Client: The target is a DUF2147 domain-containing protein from Mucilaginibacter.

Its sequence: MEKLLTLRGLGITLLLTLFAANGIATSSNCDQIIGTWMGSEKNIVVQVYKDGDSFKASIVWFDDSDDKSKPMDTRLDYKNPDKSLRTRKVLGMQVLKNLEYNTSSNSWENGVIYDAKNGHEWNSCASIDKEGILKVTGYWHFKFIGKSIKFNRISSSDRLLTSR

My starting nanobody: EVQLVESGGGLVQPGGSLRLSCAASGFTFSAAIMYWVRQAPGKGLEWVSEILIPETETKYPDSVKGRFTISRDNAKNTLYLQMNSLRPEDTAVYYCAKFVFRRSGATTDYRGQGTLVTVSS

Backbone model:
């Protein structure tokens, strides 16, 4: 009787351990896209955040060195096909939406990316490689014809502080 | 010109609470990543909290998680830090900071002059 209770106790313990491990691994994969990301050309920073069951991204910085008479804070989305949106600032603008995590492919799918430079929307998907590089692909019909932008994560520990 | 002005510091007993404020101007506040740092006597700067865009995305180190709450009011251009269950080790000058990005990859933040919080019995 005591040996049977011990075996049942061990079996229950093993099941609880496996359940906890599986839960931890599953939850961390979908949220890996959340964060602050700098494009590999170092000319844009976006913040990726969760919105319900999907992910979005907004511009938090871009290089304004091409025209110092128009600081980053003053530039507008003037090429937008919707005339009512042409007076919105590029800074803070949402450029990626509707990305949904796919457990099978370990990727974020079915998104839309907005290219403010040309005023166009594209289908979008994203993945993170083993080195932690975020790859965002914009495409019209087929992913393999699409164009990709790579991003590096900016961690909170990488900040430098100055007195102002 | 970016300006950040902290206020609300003071002397409080252990277990007490304080609410810090940071008045901001000279930039688009609603599009900025904002955070609090602190500097204890004889120590370096320590990150205390961060608020992202949208304001529902907040981060804390383990040392303050569950006790401190960062928030923002974009209509008033004001950042807040609610500090509860204060401990003597929370004694520091607290600074409001704005995250800045550069093409060089280095990040230079603006911070205010700070507000002193002293937790002592």
């Amino acid at each position: 009787m005591e040996k049977l209770l011990t075996l049942r106790g061990l079996g229950i313990t093993l099941l609880l351990t496996l359940f906890a491990a599986n839960g931890i691994a599953t939850s961390s994969n979908c949220d890996q896209i959340i964060g602050t990301w700098m494009g590999s050309e170092k000319n844009i920073v976006v913040q990726v955040y969760k919105d319900g069951d999907s992910f979005k991204a907004s511009i938090v910085w871009f290089d304004d060195s091409d025209d110092k008479s128009k600081p980053m804070d003053t530039r507008l989305d003037y090429k937008n096909p919707d005339k009512s949106l042409r007076t919105r600032k590029v800074l803070g603008m949402q450029v990626l939406k509707n990305l949904e995590y796919n457990t099978s492919s370990n990727s974020w799918e079915n998104g839309v990316i907005y290219d403010a430079k040309n005023g166009h929307e594209w289908n979008s998907c994203a993945s993170i490689d083993k080195e932690g590089i975020l790859k965002v692909t914009g495409y019209w019909h087929f992913k393999f014809i699409g164009k990709s932008i790579k991003f590096n994560r900016i961690s909170s520990s990488d900040r430098l502080l100055t007195s102002r | 010109e970016v300006q950040l002005v902290e206020s609300g510091g003071g002397l409080v007993q252990p277990g007490g609470s304080l609410r810090l404020s940071c008045a901001a101007s000279g930039f688009t506040f609603s599009a900025a990543i904002m955070y609090w740092v602190r500097q204890a006597p004889g120590k370096g700067l320590e990150w205390v909290s961060e608020i992202l865009i949208p304001e529902t995305e907040t981060k804390y180190p383990d040392s303050v998680k569950g006790r401190f709450t960062i928030s923002r009011d974009n209509a008033k251009n004001t950042l807040y830090l609610q500090m509860n269950s204060l401990r003597p080790e929370d004694t520091a000058v607290y600074y409001c900071a704005k995250f800045v990005f550069r093409r060089s990859g280095a990040t230079t933040d603006y911070r205010g002059q700070g507000t002193l919080v002293t937790v002592s019995s």

Consultant: All the structures and binding effects I describe are computed predictions, not experimental measurements.

Client: The first mutant is F101L, numbering sequentially along each chain. The binder's F101, in CDR3, rests against target V45, W61 and I154, and its backbone hydrogen-bonds to W61. Is the edit harmful or helpful?

Consultant: Very harmful, the prediction says, so the starting design remains the incumbent. The mutant has no reliably modelled position on the target. Leucine probably cannot fill this hydrophobic patch as the broad aromatic ring does.

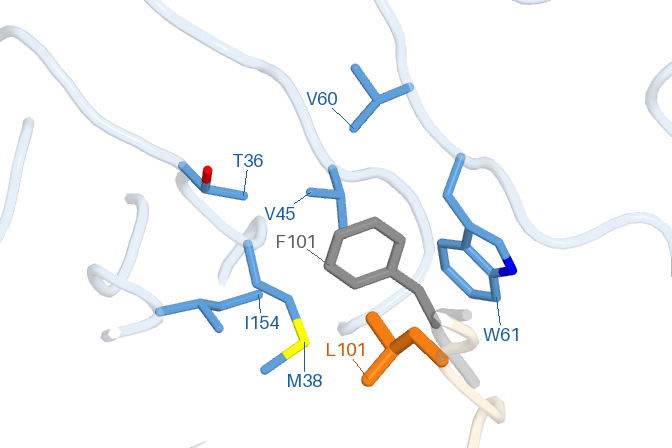
F101L near target V45, W61 and I154, with the old side chain gray, the new one orange and target residues blue. These views use one predicted model apiece and draw its polar contacts as dashes; a bond that most other predictions lack is treated as absent in the text.

Client: In CDR2, the binder's P54 lies against target Y49. Would ordering P54V give me a better binder than I have now?

Consultant: Yes, a far better one is predicted, and it becomes the incumbent. Valine keeps the Y49 contact, and the binder's I53 now reaches that ring too. Removing proline's constraint may let the loop settle around the tyrosine.

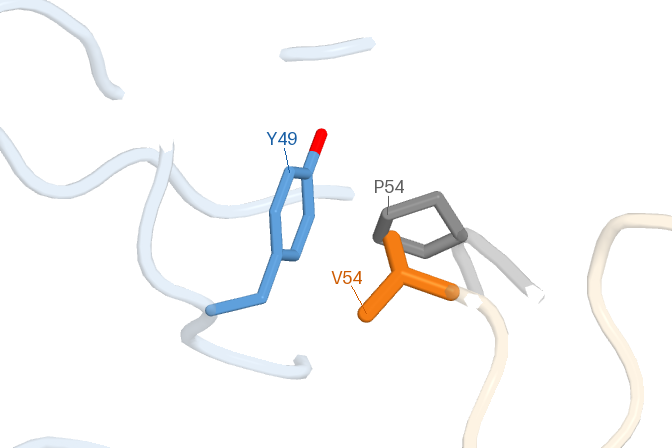
P54V beside target Y49.

Client: The binder's T28, in CDR1, hydrogen-bonds to target K89 and touches L91, while its E50, in CDR2, grazes target S156. If the incumbent acquires T28W and E50Y, which way does binding move?

Consultant: Sharply downward in the model, so neither is kept. W28 lies against target K89 and L91 and bonds to the L91 backbone. Y50 bonds to target S156 and touches L160, while binder Y110 loses target R164. Two bulky rings may shift the binder despite the added contacts, but I cannot separate their effects.

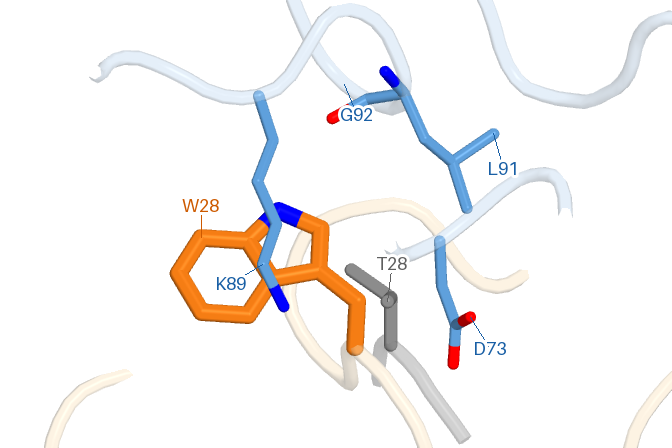
T28W near target D73, K89 and L91.

Client: The binder's F99, in CDR3, sits against target I154. Does F99L improve complementarity at the interface?

Consultant: Yes, predicted binding improves, and the edit is carried forward. L99 meets target R159 instead, and the backbone of binder S104 bonds to target K42. Binder R103 and Y110 lose their links to target E41 and R164, respectively. A smaller side chain may let CDR3 reseat, though this exchange of contacts does not clearly explain the gain.

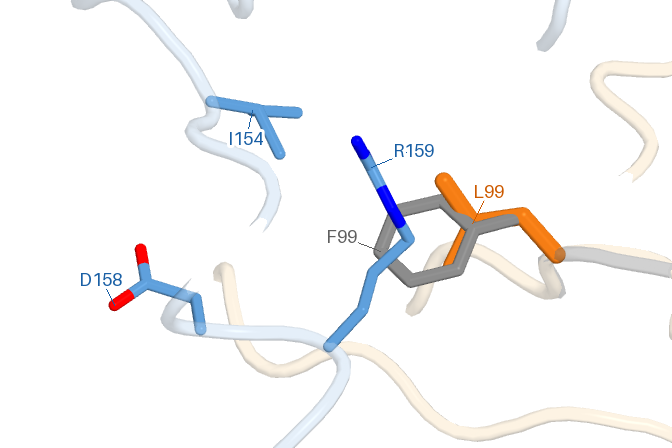
F99L near target I154 and R159.

Client: In CDR2, the binder's L52 leans on target Q47. Is binding preserved, improved or reduced following L52H?

Consultant: Preserved, as modelled, and the incumbent stays. Histidine keeps the Q47 contact and adds a hydrogen bond to it. That bond may only repay the cost of taking a polar ring out of water.

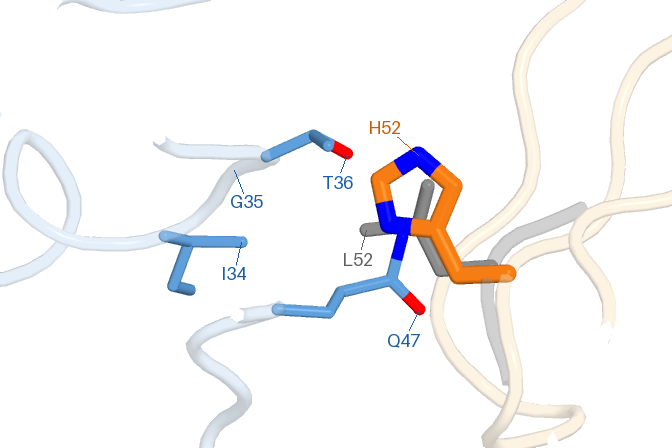
L52H near target I34, T36 and Q47.

Client: So binder L52 still touches target Q47, and binder T108, in CDR3, just brushes target T162. In which direction do L52I and T108L together push binding?

Consultant: Upward, by prediction, giving a new incumbent. I52 retains target Q47, and L108 meets target L161. Binder L99 gains target L160, and binder R103 bonds to the backbone of target E41 and K42, although some other contacts with Q47 and K42 disappear. Better hydrophobic cover of the target's C-terminal stretch is a plausible reason, but neither edit can be credited alone.

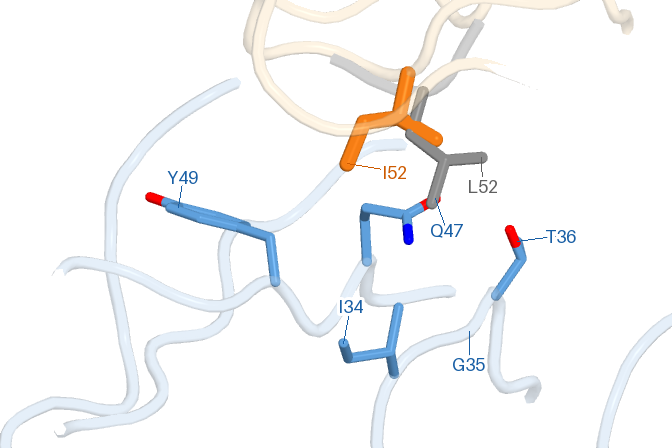
L52I near target Q47 and Y49.

Client: The binder's I53 contacts target Q47, Y49 and V60, and its L108 contacts target L161. Is combining I53L and L108I harmful or helpful?

Consultant: Helpful, according to the model, and both join the incumbent. Each side chain keeps its partners, while I108 adds backbone-to-backbone hydrogen bonds with target L160 and T162. Binder T28 gains bonds to target D73 and binder Y110 recovers target R164, as a few other contacts lapse. Isoleucine favors an extended backbone, which may encourage that strand-like pairing, though L53 could also contribute.

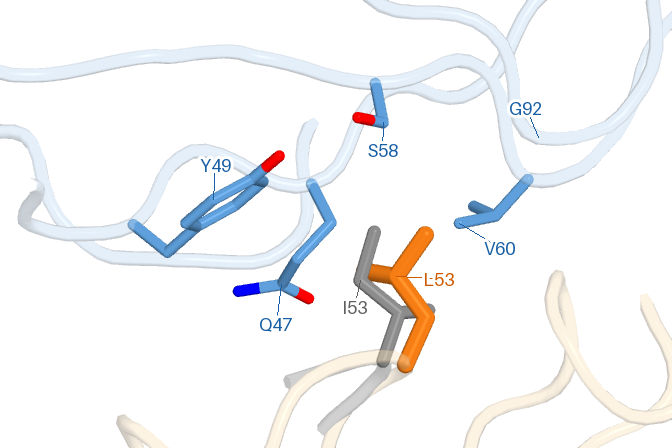
I53L near target Q47, Y49 and V60.

Client: Now binder L53 sits against target Q47, Y49 and V60, and binder Y110, in CDR3, against target R164. Would ordering L53Y with Y110I give me a better binder?

Consultant: No, expect a far worse one, so the incumbent stands. Y53 hydrogen-bonds to target Y49 and S58 but leaves Q47 and V60, and I110 finds no lasting partner. Tyrosine may be too large for the leucine's niche, or losing the ring against R164 may matter; this mutant cannot tell us which.

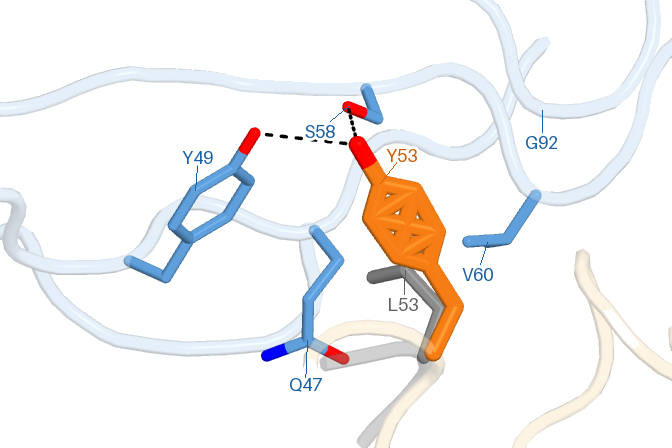
L53Y near target Q47, Y49, S58 and V60.

Client: The binder's T28 hydrogen-bonds to target D73 and K89. Supposing the incumbent acquires T28V, where does binding go?

Consultant: Probably nowhere; the prediction stays about flat, and T28 is retained. Valine, similar in shape but lacking the hydroxyl, rests on target D73 and L91. Either that packing offsets the lost bonds, or they contribute little.

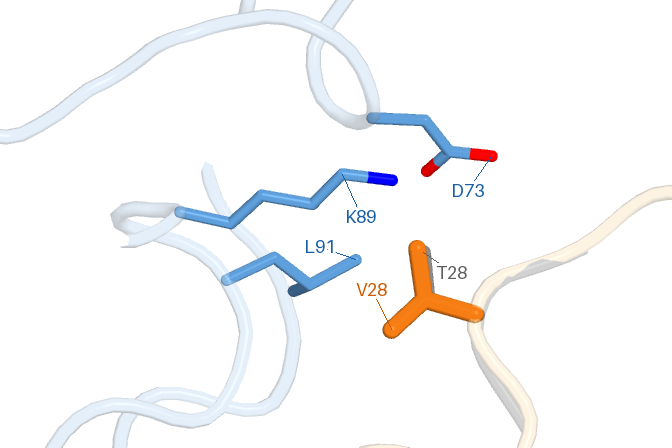
T28V near target D73, K89 and L91.

Client: The binder's I52 touches both Q47 and Y49 on the target. Does I52N improve the fit?

Consultant: No, computed binding worsens, and I52 stays. Asparagine reaches only Q47. Binder L53 also loses target Y49, and binder T28 loses a bond to target D73. A small polar residue seems to offer too little surface to hold CDR2 against the tyrosine, whereas the larger histidine can stand in for leucine.

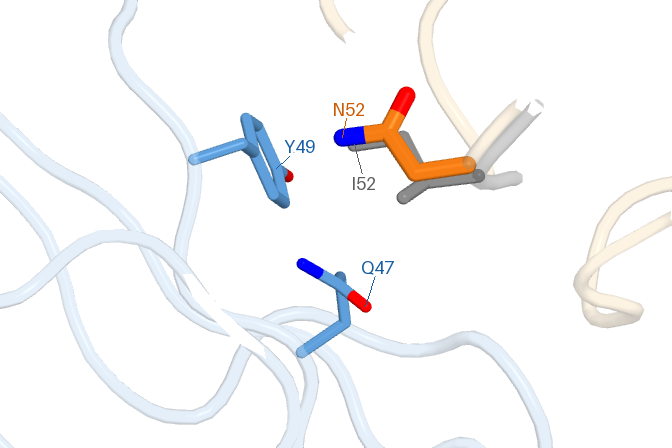
I52N beside target Q47 and Y49.

Client: In CDR2, the binder's E57 rests on target I34. Is binding preserved, improved or reduced with E57L?

Consultant: Greatly reduced in the prediction, so the edit is dropped. L57 moves onto target Y49, while binder I52 loses that ring and binder L53 loses target Q47. Leucine may disturb the way its neighbors fit, or the missing negative charge may matter.

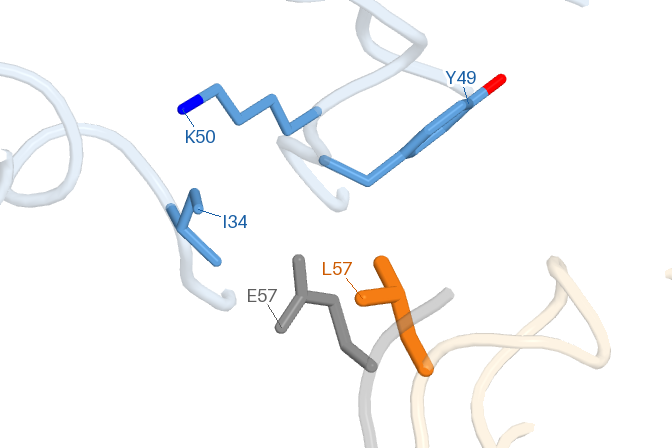
E57L near target I34, Y49 and K50.

Client: Take the same glutamate, still against target I34. In which direction does E57K push binding?

Consultant: Steeply downward, as computed, and E57 remains. Lysine makes no stable contact, and binder I52 and L53 both lose target Y49. Since both replacements unsettle CDR2, glutamate may help position the loop. Attraction to the target's nearby K50 is conceivable, but no salt bridge is modelled there.

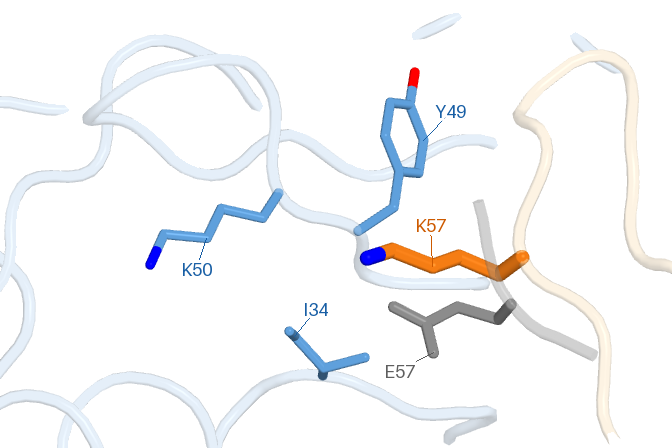
E57K near target I34, Y49 and K50.

Client: Back to binder T28, with its hydrogen bonds to target D73 and K89. Is T28S harmful or helpful?

Consultant: Neither, the model suggests, so the incumbent is unchanged. Serine only skims target D73, K89 and L91. Together with the valine result, this implies that threonine's bonds are dispensable.

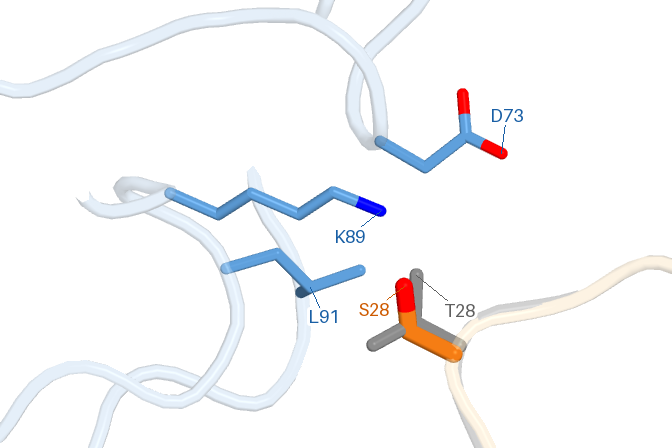
T28S near target D73, K89 and L91.

Client: Binder T56, in CDR2, hardly reaches target Y49 and K50. Binder R103, in CDR3, lies along target K42, bonds to the E41 and K42 backbone, and forms a salt bridge with D63. Would ordering T56Q with R103E get me a better binder?

Consultant: No, a much worse one is predicted, and neither edit is kept. Q56 has no consistent partner, while E103 gives up the arginine's bonds and puts a negative charge near target D63. That reversal is the likelier cause, although T56Q is not assessed separately.

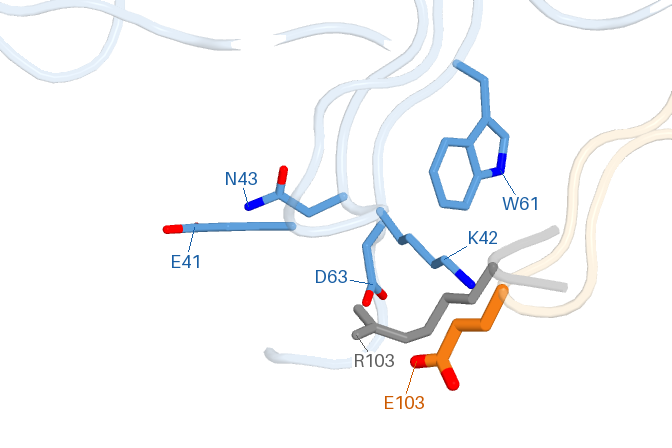
R103E near target E41, K42 and D63.

Client: The binder's E50 has no persistent target contact in the incumbent. If it acquires E50D, which way does binding move?

Consultant: Predicted binding stays about level, so E50 is kept. D50 and binder Y35 both hydrogen-bond to target S157, but binder I108 loses its backbone bond to target L160, and binder Y110 leaves target R164. The gains and losses may cancel.

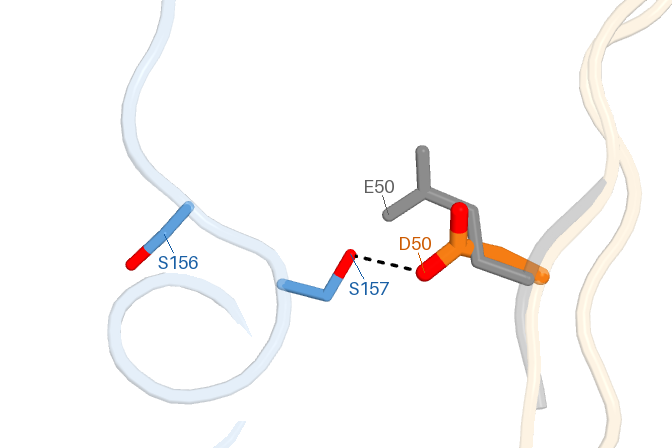
E50D beside target S156 and S157.

Client: Binder A31, in CDR1, sits on target L91, and binder A106, in CDR3, lightly brushes target I154 and R159. Do A31V and A106V improve complementarity?

Consultant: No, modelled binding worsens, and both alanines stay. V31 touches target V60 and L91, and V106 touches target I154 and L160, while binder T28 loses its hydrogen bonds. Those bonds seem expendable in other mutants, so the contacts do not explain the decline well. Extra bulk at either site may nudge the loops out of place.

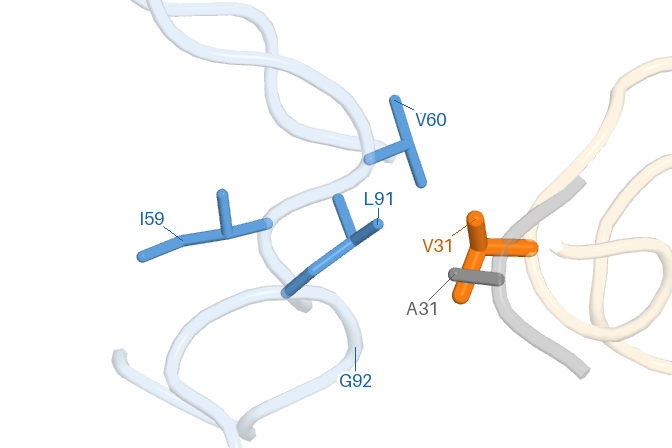
A31V near target V60 and L91.

Client: Binder E50 still lacks a steady partner. Is binding preserved, improved or reduced following E50Q?

Consultant: Preserved, by prediction, and the incumbent holds. Glutamine only grazes target S157. Binder Y35 and W47 gain bonds to target S157 and D158, respectively, while binder E57 loses target I34 and binder R103 loses a bond to target K42. The charge at position 50 appears unnecessary.

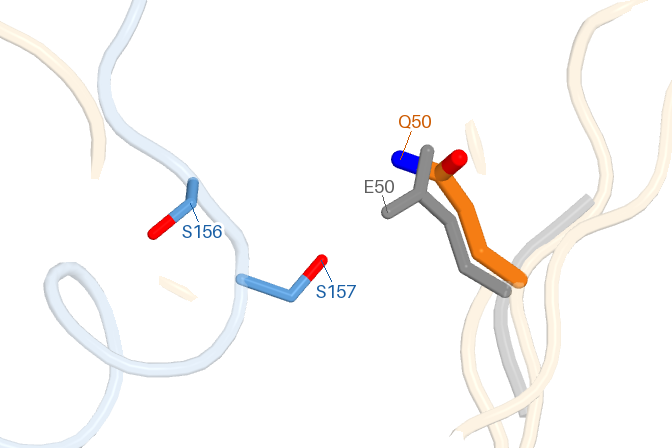
E50Q beside target S156 and S157.

Client: Which design comes out best overall?

Consultant: The one carrying L52I, I53L, P54V, F99L and T108I. It is predicted to bind far better than the start, with a confidently modelled interface.

Its sequence: EVQLVESGGGLVQPGGSLRLSCAASGFTFSAAIMYWVRQAPGKGLEWVSEIILVETETKYPDSVKGRFTISRDNAKNTLYLQMNSLRPEDTAVYYCAKLVFRRSGATIDYRGQGTLVTVSS

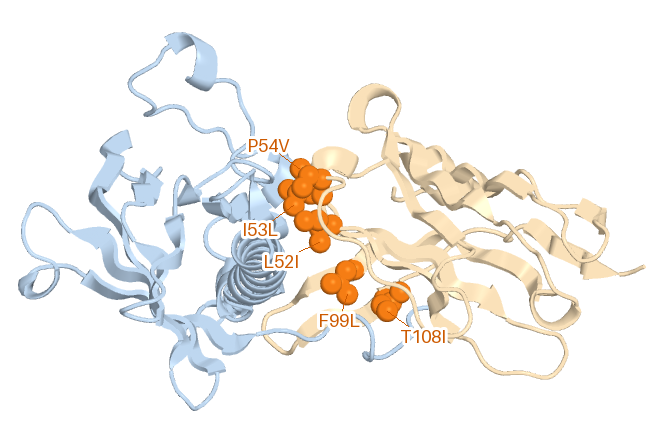
The final complex, with the target pale blue, the binder pale orange and side chains that differ from the start as orange spheres.

Client: What does this target want from a binder?

Consultant: In CDR3, the predictions favor aromatic F101 on the target's patch around V45, W61 and I154, and positive R103 facing target D63. They prefer leucine to phenylalanine at 99, and favor I108 pairing its backbone with the target's C-terminal stretch. In CDR2, they favor medium-sized aliphatic residues, I52, L53 and V54, gathered around target Y49, with glutamate kept at 57. The evidence for 53, 103 and 108 comes only from paired edits.

Binder positions 28 and 50 tolerate conservative edits. The predictions argue against leucine at 101, proline at 54, asparagine at 52, and leucine or lysine at 57. Paired edits also caution against an acid at 103, large rings at 28, 50 or 53, losing the ring at 110, and extra bulk at 31 or 106. Overall, they favor snug hydrophobic packing and compatible charges over simply adding contacts.